# Fitting a Minibinder to a Glutaredoxin Surface

Let's begin with the surface our binder covers: a spread of loops and neighboring helices, where hydrophobic side chains lie among positive charges and exposed backbone. It belongs to a glutaredoxin domain-containing protein from Bacillaceae.

Here is the target: MIMNTKVVIYTAEGCSFCIKQKEWLDNHSIEYKEKKVEFEKNRQELLEKKVLGVPYTIIKIEDEPNEITVAGFKLNKLESLLLED

And here is our starting binder, 92 residues long: QSEIEKELEKLLYILERARNNSPKSYYESDNAIERLFENITKRPTKEAIEIFVDAVEKAISGEEEEEGSSFFDIDLLIELVTLLLERVRSKR

Structure prediction before any mutation:
């Protein structure tokens, strides 16, 4: 079921919680695409979404009609969304 | 010049001063800060903005970064508030 889930994480250089979230994703073998806000395109995407900071996670699950967003470092929510247990 | 504009200009001043006085880019904040910001963009009232300003000031004056909290990036927030102020000004 996880293989039909697309995860995007917006990150910034020097963001300790971004590092921790990427480590958590790696430890659970969850594939993700990293969008670094140092690239202007990615920064503009966050501004359009009115996102205040990083990490910012967008999750698309195949059977869900809408994408799910997670602002900040919130492992309990990520577990609920990405782990079947 | 409305009271809403004055409050947003105060917020920008606080943020710009914080950015200029510290190399710190990320501030730990109340986990409600995203909802508070959404409130002021949806309905920018003096009261709503004052509540958000209080949350920002507490984050700036607070302790070092800690786990399990929400964060804001000072540069992103400055740009977002600038855009909000421009929107408020254009309605008048």
């Amino acid at each position: 079921m996880i293989m039909n889930t697309k995860v995007v994480i917006y990150t910034a250089e020097g963001c300790s919680f971004c590092i921790k979230q990427k480590e958590w994703l790696d430890n659970h073998s969850i594939e993700y695409k990293e969008k670094k806000v140092e690239f202007e395109k990615n920064r503009q995407e966050l501004l359009e979404k009115k996102v205040l900071g990083v990490p910012y996670t967008i999750i698309k699950i195949e059977d869900e009609p809408n994408e799910i967003t997670v602002a900040g470092f919130k492992l309990n929510k990520l577990e609920s969304l990405l782990l079947e247990d | 010049q409305s009271e809403i504009e004055k409050e947003l200009e105060k917020l920008l001043y606080i943020l710009e001063r914080a950015r200029n006085n510290s190399p710190k880019s990320y501030y730990e904040s109340d986990n409600a800060i995203e909802r508070l910001f959404e409130n002021i963009t949806k309905r920018p009232t003096k009261e709503a903005i004052e509540i958000f300003v209080d949350a920002v000031e507490k984050a700036i004056s607070g302790e070092e970064e800690e786990e399990g909290s929400s964060f804001f990036d000072i540069d992103l927030l400055i740009e977002l508030v600038t855009l909000l102020l421009e929107r408020v000004r254009s309605k008048r």

Every structure and every effect on binding you'll meet is a model's prediction, with nothing measured. Each candidate is made from the best design so far, which I'll call the parent sequence.

## 1. Position 72

We swap F to Q at position 72, in the binder's second strand. Predicted binding trails that of the parent sequence. F72 rests against the target's L52, and with glutamine the model cannot place the binder reliably. A polar amide is probably a poor partner for that leucine, so we keep F72.

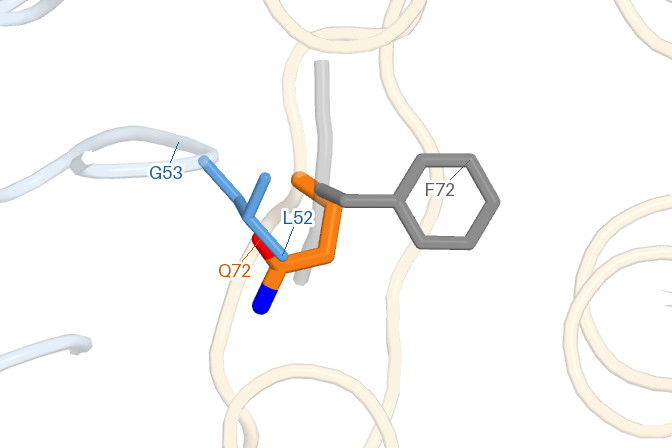
F to Q at position 72, with the old side chain gray, the new one orange, and target residues L52 and G53 blue. Dashes in these pictures mark polar contacts in a single prediction; the discussion ignores those that don't recur across predictions.

## 2. Positions 65, 68 and 69

Three swaps share a binder loop: E to V at position 65, G to E at position 68, and S to G at position 69. Computationally, this binder compares favorably with the parent sequence.

These positions previously did little beyond grazing the target's F17. Now V65 leans on F17, E68 lies against target F73 and K74 while hydrogen-bonding to the L75 backbone, and G69 bonds backbone to backbone with F73. Elsewhere, binder N31 gains contacts while Y26, I33 and F71 lose some. Anchoring the loop plausibly helps, though we can't credit any one swap. All three carry forward.

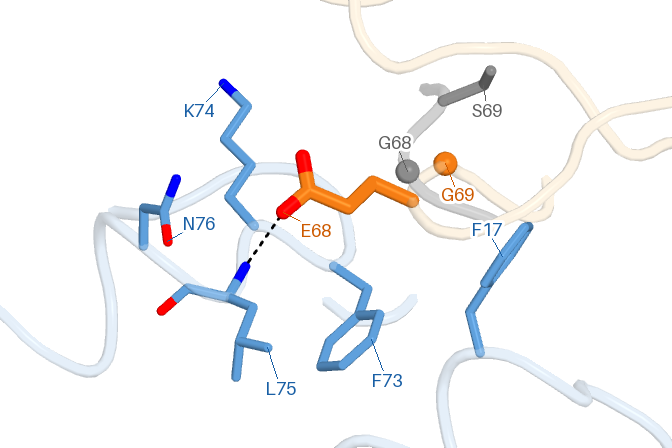
G to E at position 68 and S to G at position 69, with target F17, F73, K74 and L75.

## 3. Position 73

Back in the second strand, we swap D to V at position 73. Modelled engagement of the target wanes. D73 makes a salt bridge with target R43 and a backbone hydrogen bond with L52. The variant has no dependable placement, so we can't tell whether losing either is responsible. D73 stays.

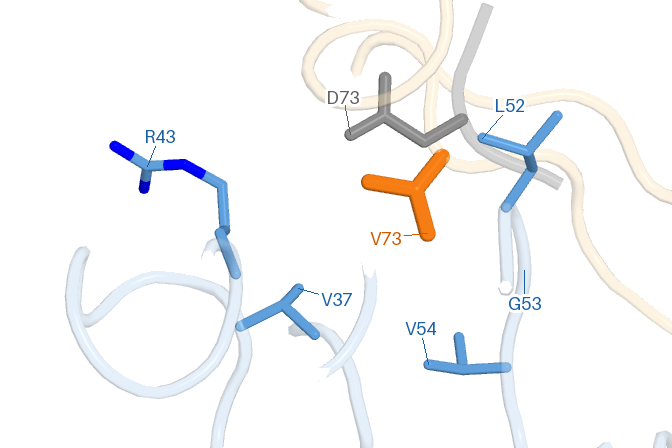
D to V at position 73, with target R43, L52 and G53.

## 4. Positions 37, 68 and 76

We combine F to D at position 37, E to I at position 68, and L to V at position 76. The variant shows sharply reduced predicted binding.

In the parent sequence, F37 in the second helix and L76 in the fourth both cover target L52, with L76 also reaching L47, while E68 ties down the loop. No convincing complex emerges now. Charge beside a leucine, a shorter side chain or a lost hydrogen bond could each contribute. We discard all three.

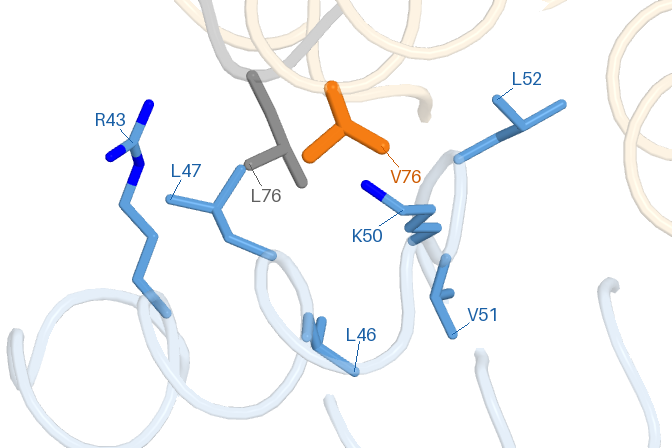
L to V at position 76, with target R43, L47 and L52.

## 5. Positions 37, 68 and 73

Take F to I at position 37, E to G at position 68, and D to E at position 73. The computed verdict is probable impairment. The original residues touch target L52, the stretch from F73 to L75, and R43, but the variant's position is too uncertain to read contacts. Removing the E68 side chain may matter, although nothing isolates it. The parent sequence stands.

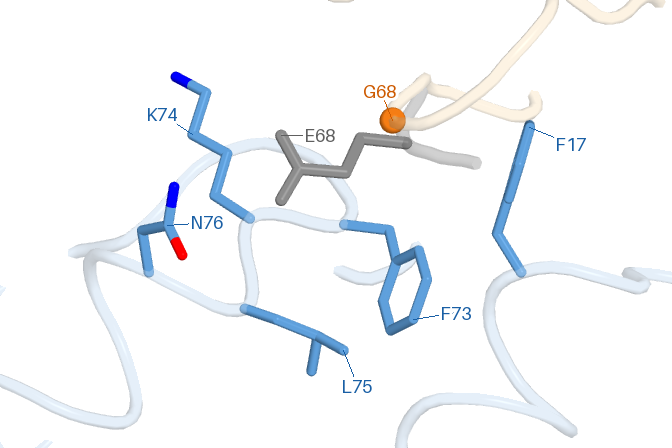
E to G at position 68, with target F73, K74 and L75.

## 6. Positions 34, 66 and 80

This candidate is built with E to Q at position 34, E to G at position 66, and L to Q at position 80. It is predicted to be the stronger binder.

In the second helix, Q34 trades glutamate's hydrogen bond to the target's G53 backbone for bonds to the K50 and L52 backbone. An amide both donates and accepts, which may suit that exposed loop. Binder position 66 remains peripheral, while Q80, in the fourth helix, keeps target L47 and K50 but leaves L52. We adopt the set.

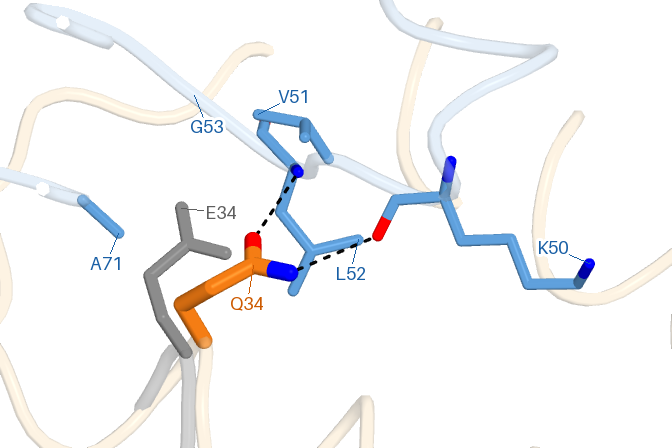
E to Q at position 34, with target K50, V51, L52, G53 and A71.

## 7. Position 41

Further along the second helix, we swap T to M at position 41. Predicted binding resembles that of the parent sequence. Either side chain rests on target K50, and a new hydrogen bond from binder Q80 to the target's L47 backbone brings no evident benefit. We retain threonine.

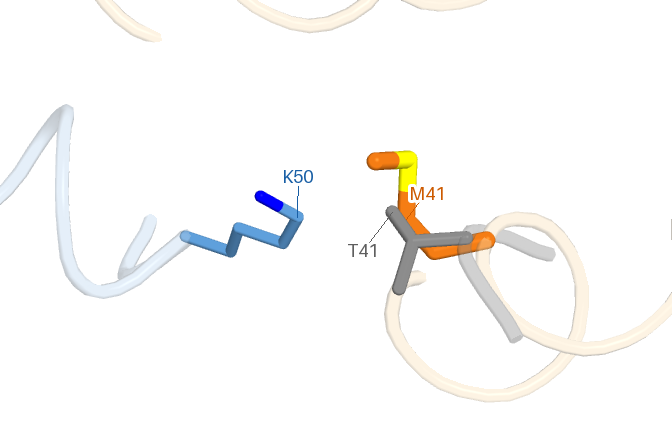
T to M at position 41, with target K50.

## 8. Position 25

In a binder loop, we swap S to M at position 25. Computationally, it binds comparably to the parent sequence. Neither residue touches the target consistently, so the added hydrophobic surface presumably has nothing to meet. Serine remains.

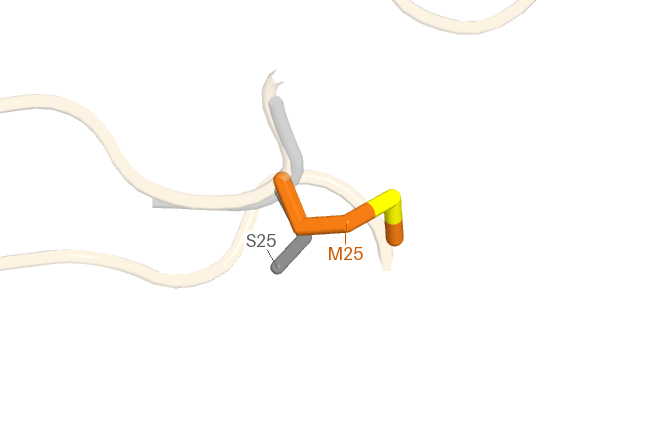
S to M at position 25, with no target residue near enough to draw.

## 9. Position 41

Now consider T to S at position 41. Modelled engagement persists essentially unchanged. Serine only brushes target K50, where threonine sits against it. Taken with the methionine result, this suggests the contact matters little. We stay with T41.

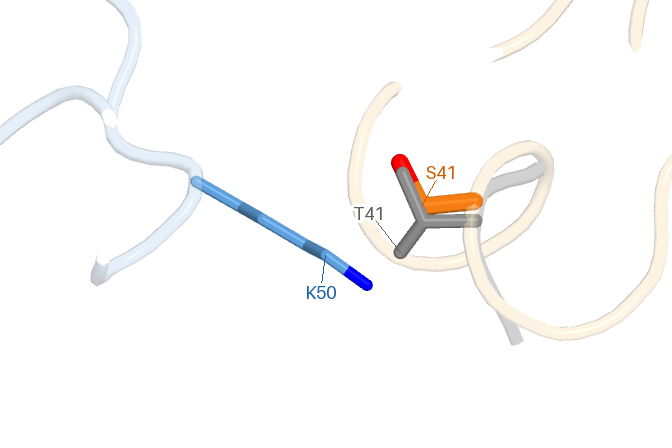
T to S at position 41, with target K50.

## 10. Position 72

We swap F to I at position 72. The variant shows improved binding in the prediction. Isoleucine still meets target L52, while binder L76 gains contact with target L46 and Q80 bonds to the L47 backbone. Recall glutamine here: this position seems to want a hydrophobic side chain without needing a ring. Isoleucine's branched shape also tends to suit strands. I72 carries forward.

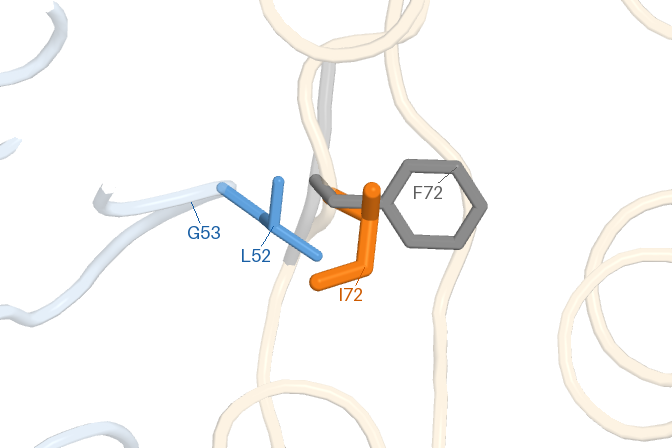
F to I at position 72, with target L52 and G53.

## 11. Positions 80 and 84

In the fourth helix, we swap Q to E at position 80 and L to A at position 84. The model's call is probable improvement.

E80 gives up hydrogen bonds to the target's L47 and V51 backbone and forms a salt bridge with K50. Position 84 has no consistent target contact either way. It's tempting to credit the charge pair, but the swaps arrive together. We keep both.

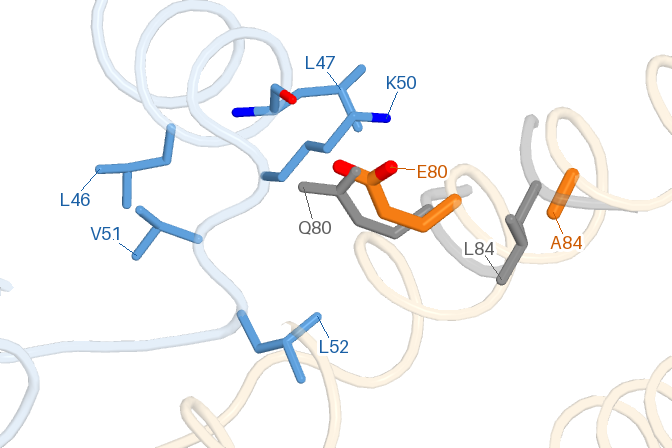
Q to E at position 80 and L to A at position 84, with target L47, K50 and V51.

## 12. Position 73

Next is D to P at position 73. Predicted binding surpasses that of the parent sequence.

Proline loses both the salt bridge to target R43 and the backbone bond to L52, merely skimming L52 and G53. Those local contacts don't explain the gain. However, binder E80 now reaches target L52 and the V51 backbone, and L83 meets L47. Perhaps proline's restricted backbone helps seat the fourth helix in a way valine does not, though valine was tried in an earlier parent sequence. P73 stays.

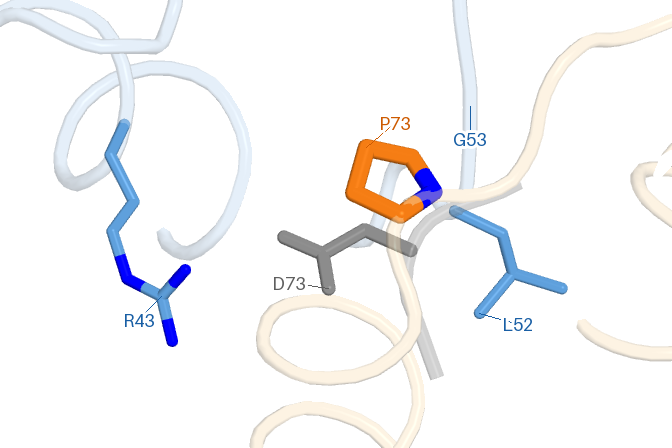
D to P at position 73, with target R43, L52 and G53.

## 13. Position 80

We swap E to Q at position 80, by itself. Modelled engagement intensifies.

In this parent sequence, E80 no longer shows its salt bridge and hydrogen-bonds only to the target's V51 backbone. Q80 bonds to the backbone of L46, L47 and V51, likely because its amide can donate to carbonyls. So the earlier gain with glutamate may have come from A84, or the preference may have shifted with P73. We take Q80.

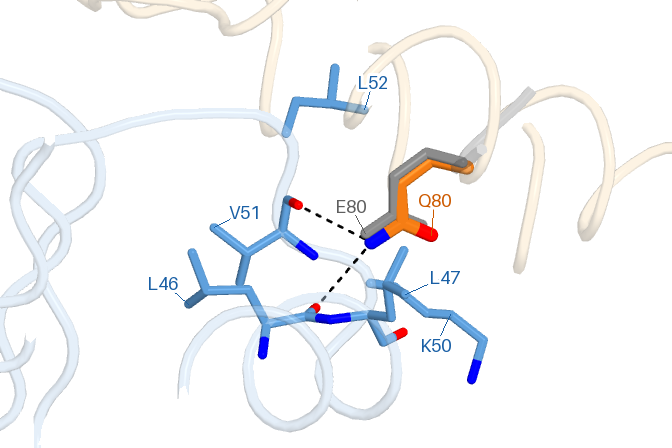
E to Q at position 80, with target L46, L47, K50 and V51.

## 14. Position 31

In the second helix, we swap N to D at position 31. Computationally, this binder compares unfavorably with the parent sequence. N31 touches target G72 and K74 and hydrogen-bonds to the F73 backbone. D31 keeps only K74, and binder I33 and I72 slip off target L52. A hydrogen-bond donor seems more useful here than a negative charge, even beside lysine. We keep N31.

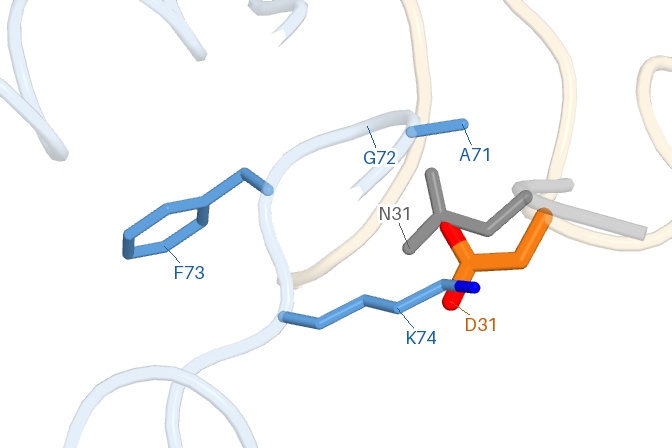
N to D at position 31, with target G72, F73 and K74.

## 15. Positions 28, 52 and 83

We combine E to K at position 28, F to Y at position 52, and L to Q at position 83. Predicted engagement wanes steeply.

In the first strand, position 28 loses target F17. The binder's own residue 52, in the third helix, loses target L52, and Q83 in the fourth only grazes L47. Binder N31 loses its contacts too. Added polarity beside the leucines, or lysine near a positive surface, could be responsible. None carries forward.

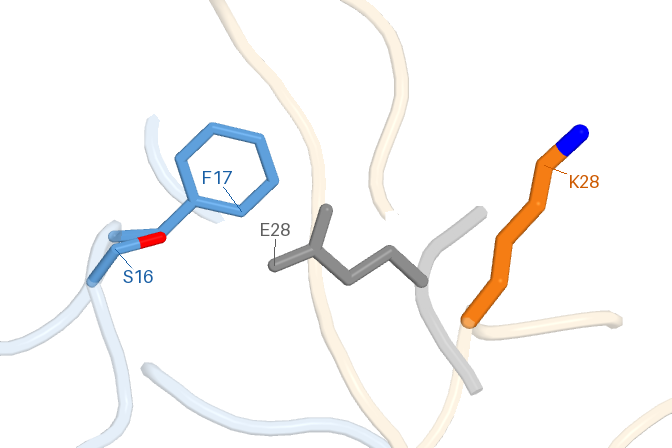
E to K at position 28, with target S16 and F17.

## 16. Positions 37, 66 and 70

Here we have F to N at position 37, G to F at position 66, and S to K at position 70. The variant shows greatly reduced computed binding.

F37 covers target K50 and L52, while G66 in the loop and S70 in the second strand lightly touch the surface around F17. The model finds no trustworthy arrangement for the variant. Lost hydrophobic cover and crowding are both plausible, and we can't separate them. The parent sequence stands.

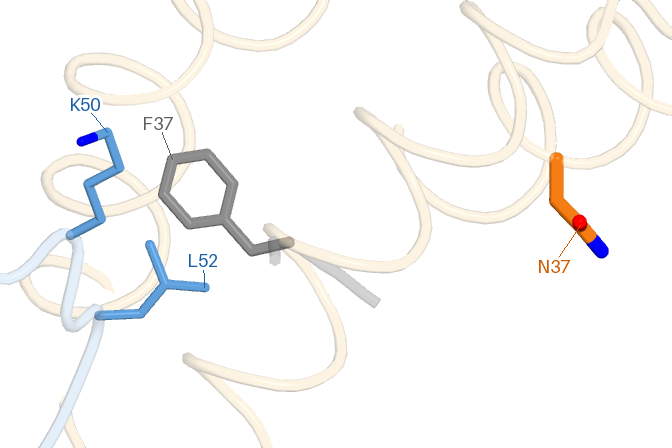
F to N at position 37, laid onto the parent sequence's pose, with target K50 and L52.

## What this target wants

The best design overall is candidate 13, predicted to bind far better than the start: QSEIEKELEKLLYILERARNNSPKSYYESDNAIQRLFENITKRPTKEAIEIFVDAVEKAISGEEVGEEGSFIPIDLLIEQVTLALERVRSKR

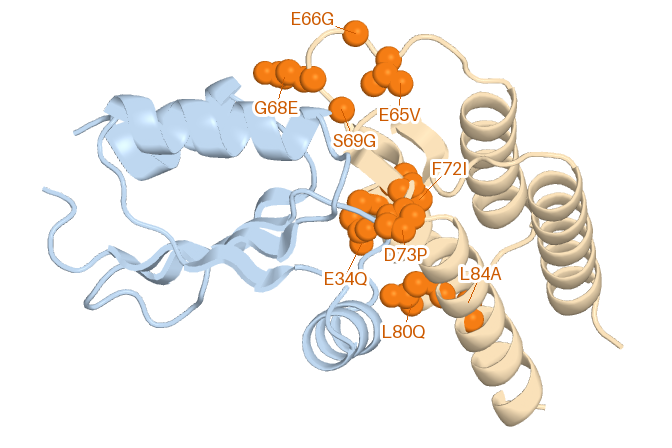
The final complex, with the target pale blue, the binder pale orange, and side chains that differ from the start as orange spheres.

The predictions favor hydrophobic cover for the target's L52 and L47. Binder I33, F37, F52, I72, L76 and L77 surround the first, while L76 and L83 meet the second. Among these, only position 72 is tested alone, and it prefers isoleucine to phenylalanine or glutamine.

They also favor amides facing exposed target backbone: N31 and Q80, each supported by a single swap, and Q34, supported only within a group. The loop carrying V65, E68 and G69 is likewise favored as a set. At position 73, proline is preferred even at the cost of a salt bridge, while binder E79 still pairs with target R43. Positions 25 and 41 look tolerant.

What should you avoid? The models argue against glutamine at 72, valine at 73, and acids at 31 or, in the final setting, 80. Less directly, they warn against replacing F37 or E68, or making the other hydrophobic contacts polar. This surface carries positive charges, but the predictions seem to reward covering its leucines and satisfying its backbone more than matching every charge.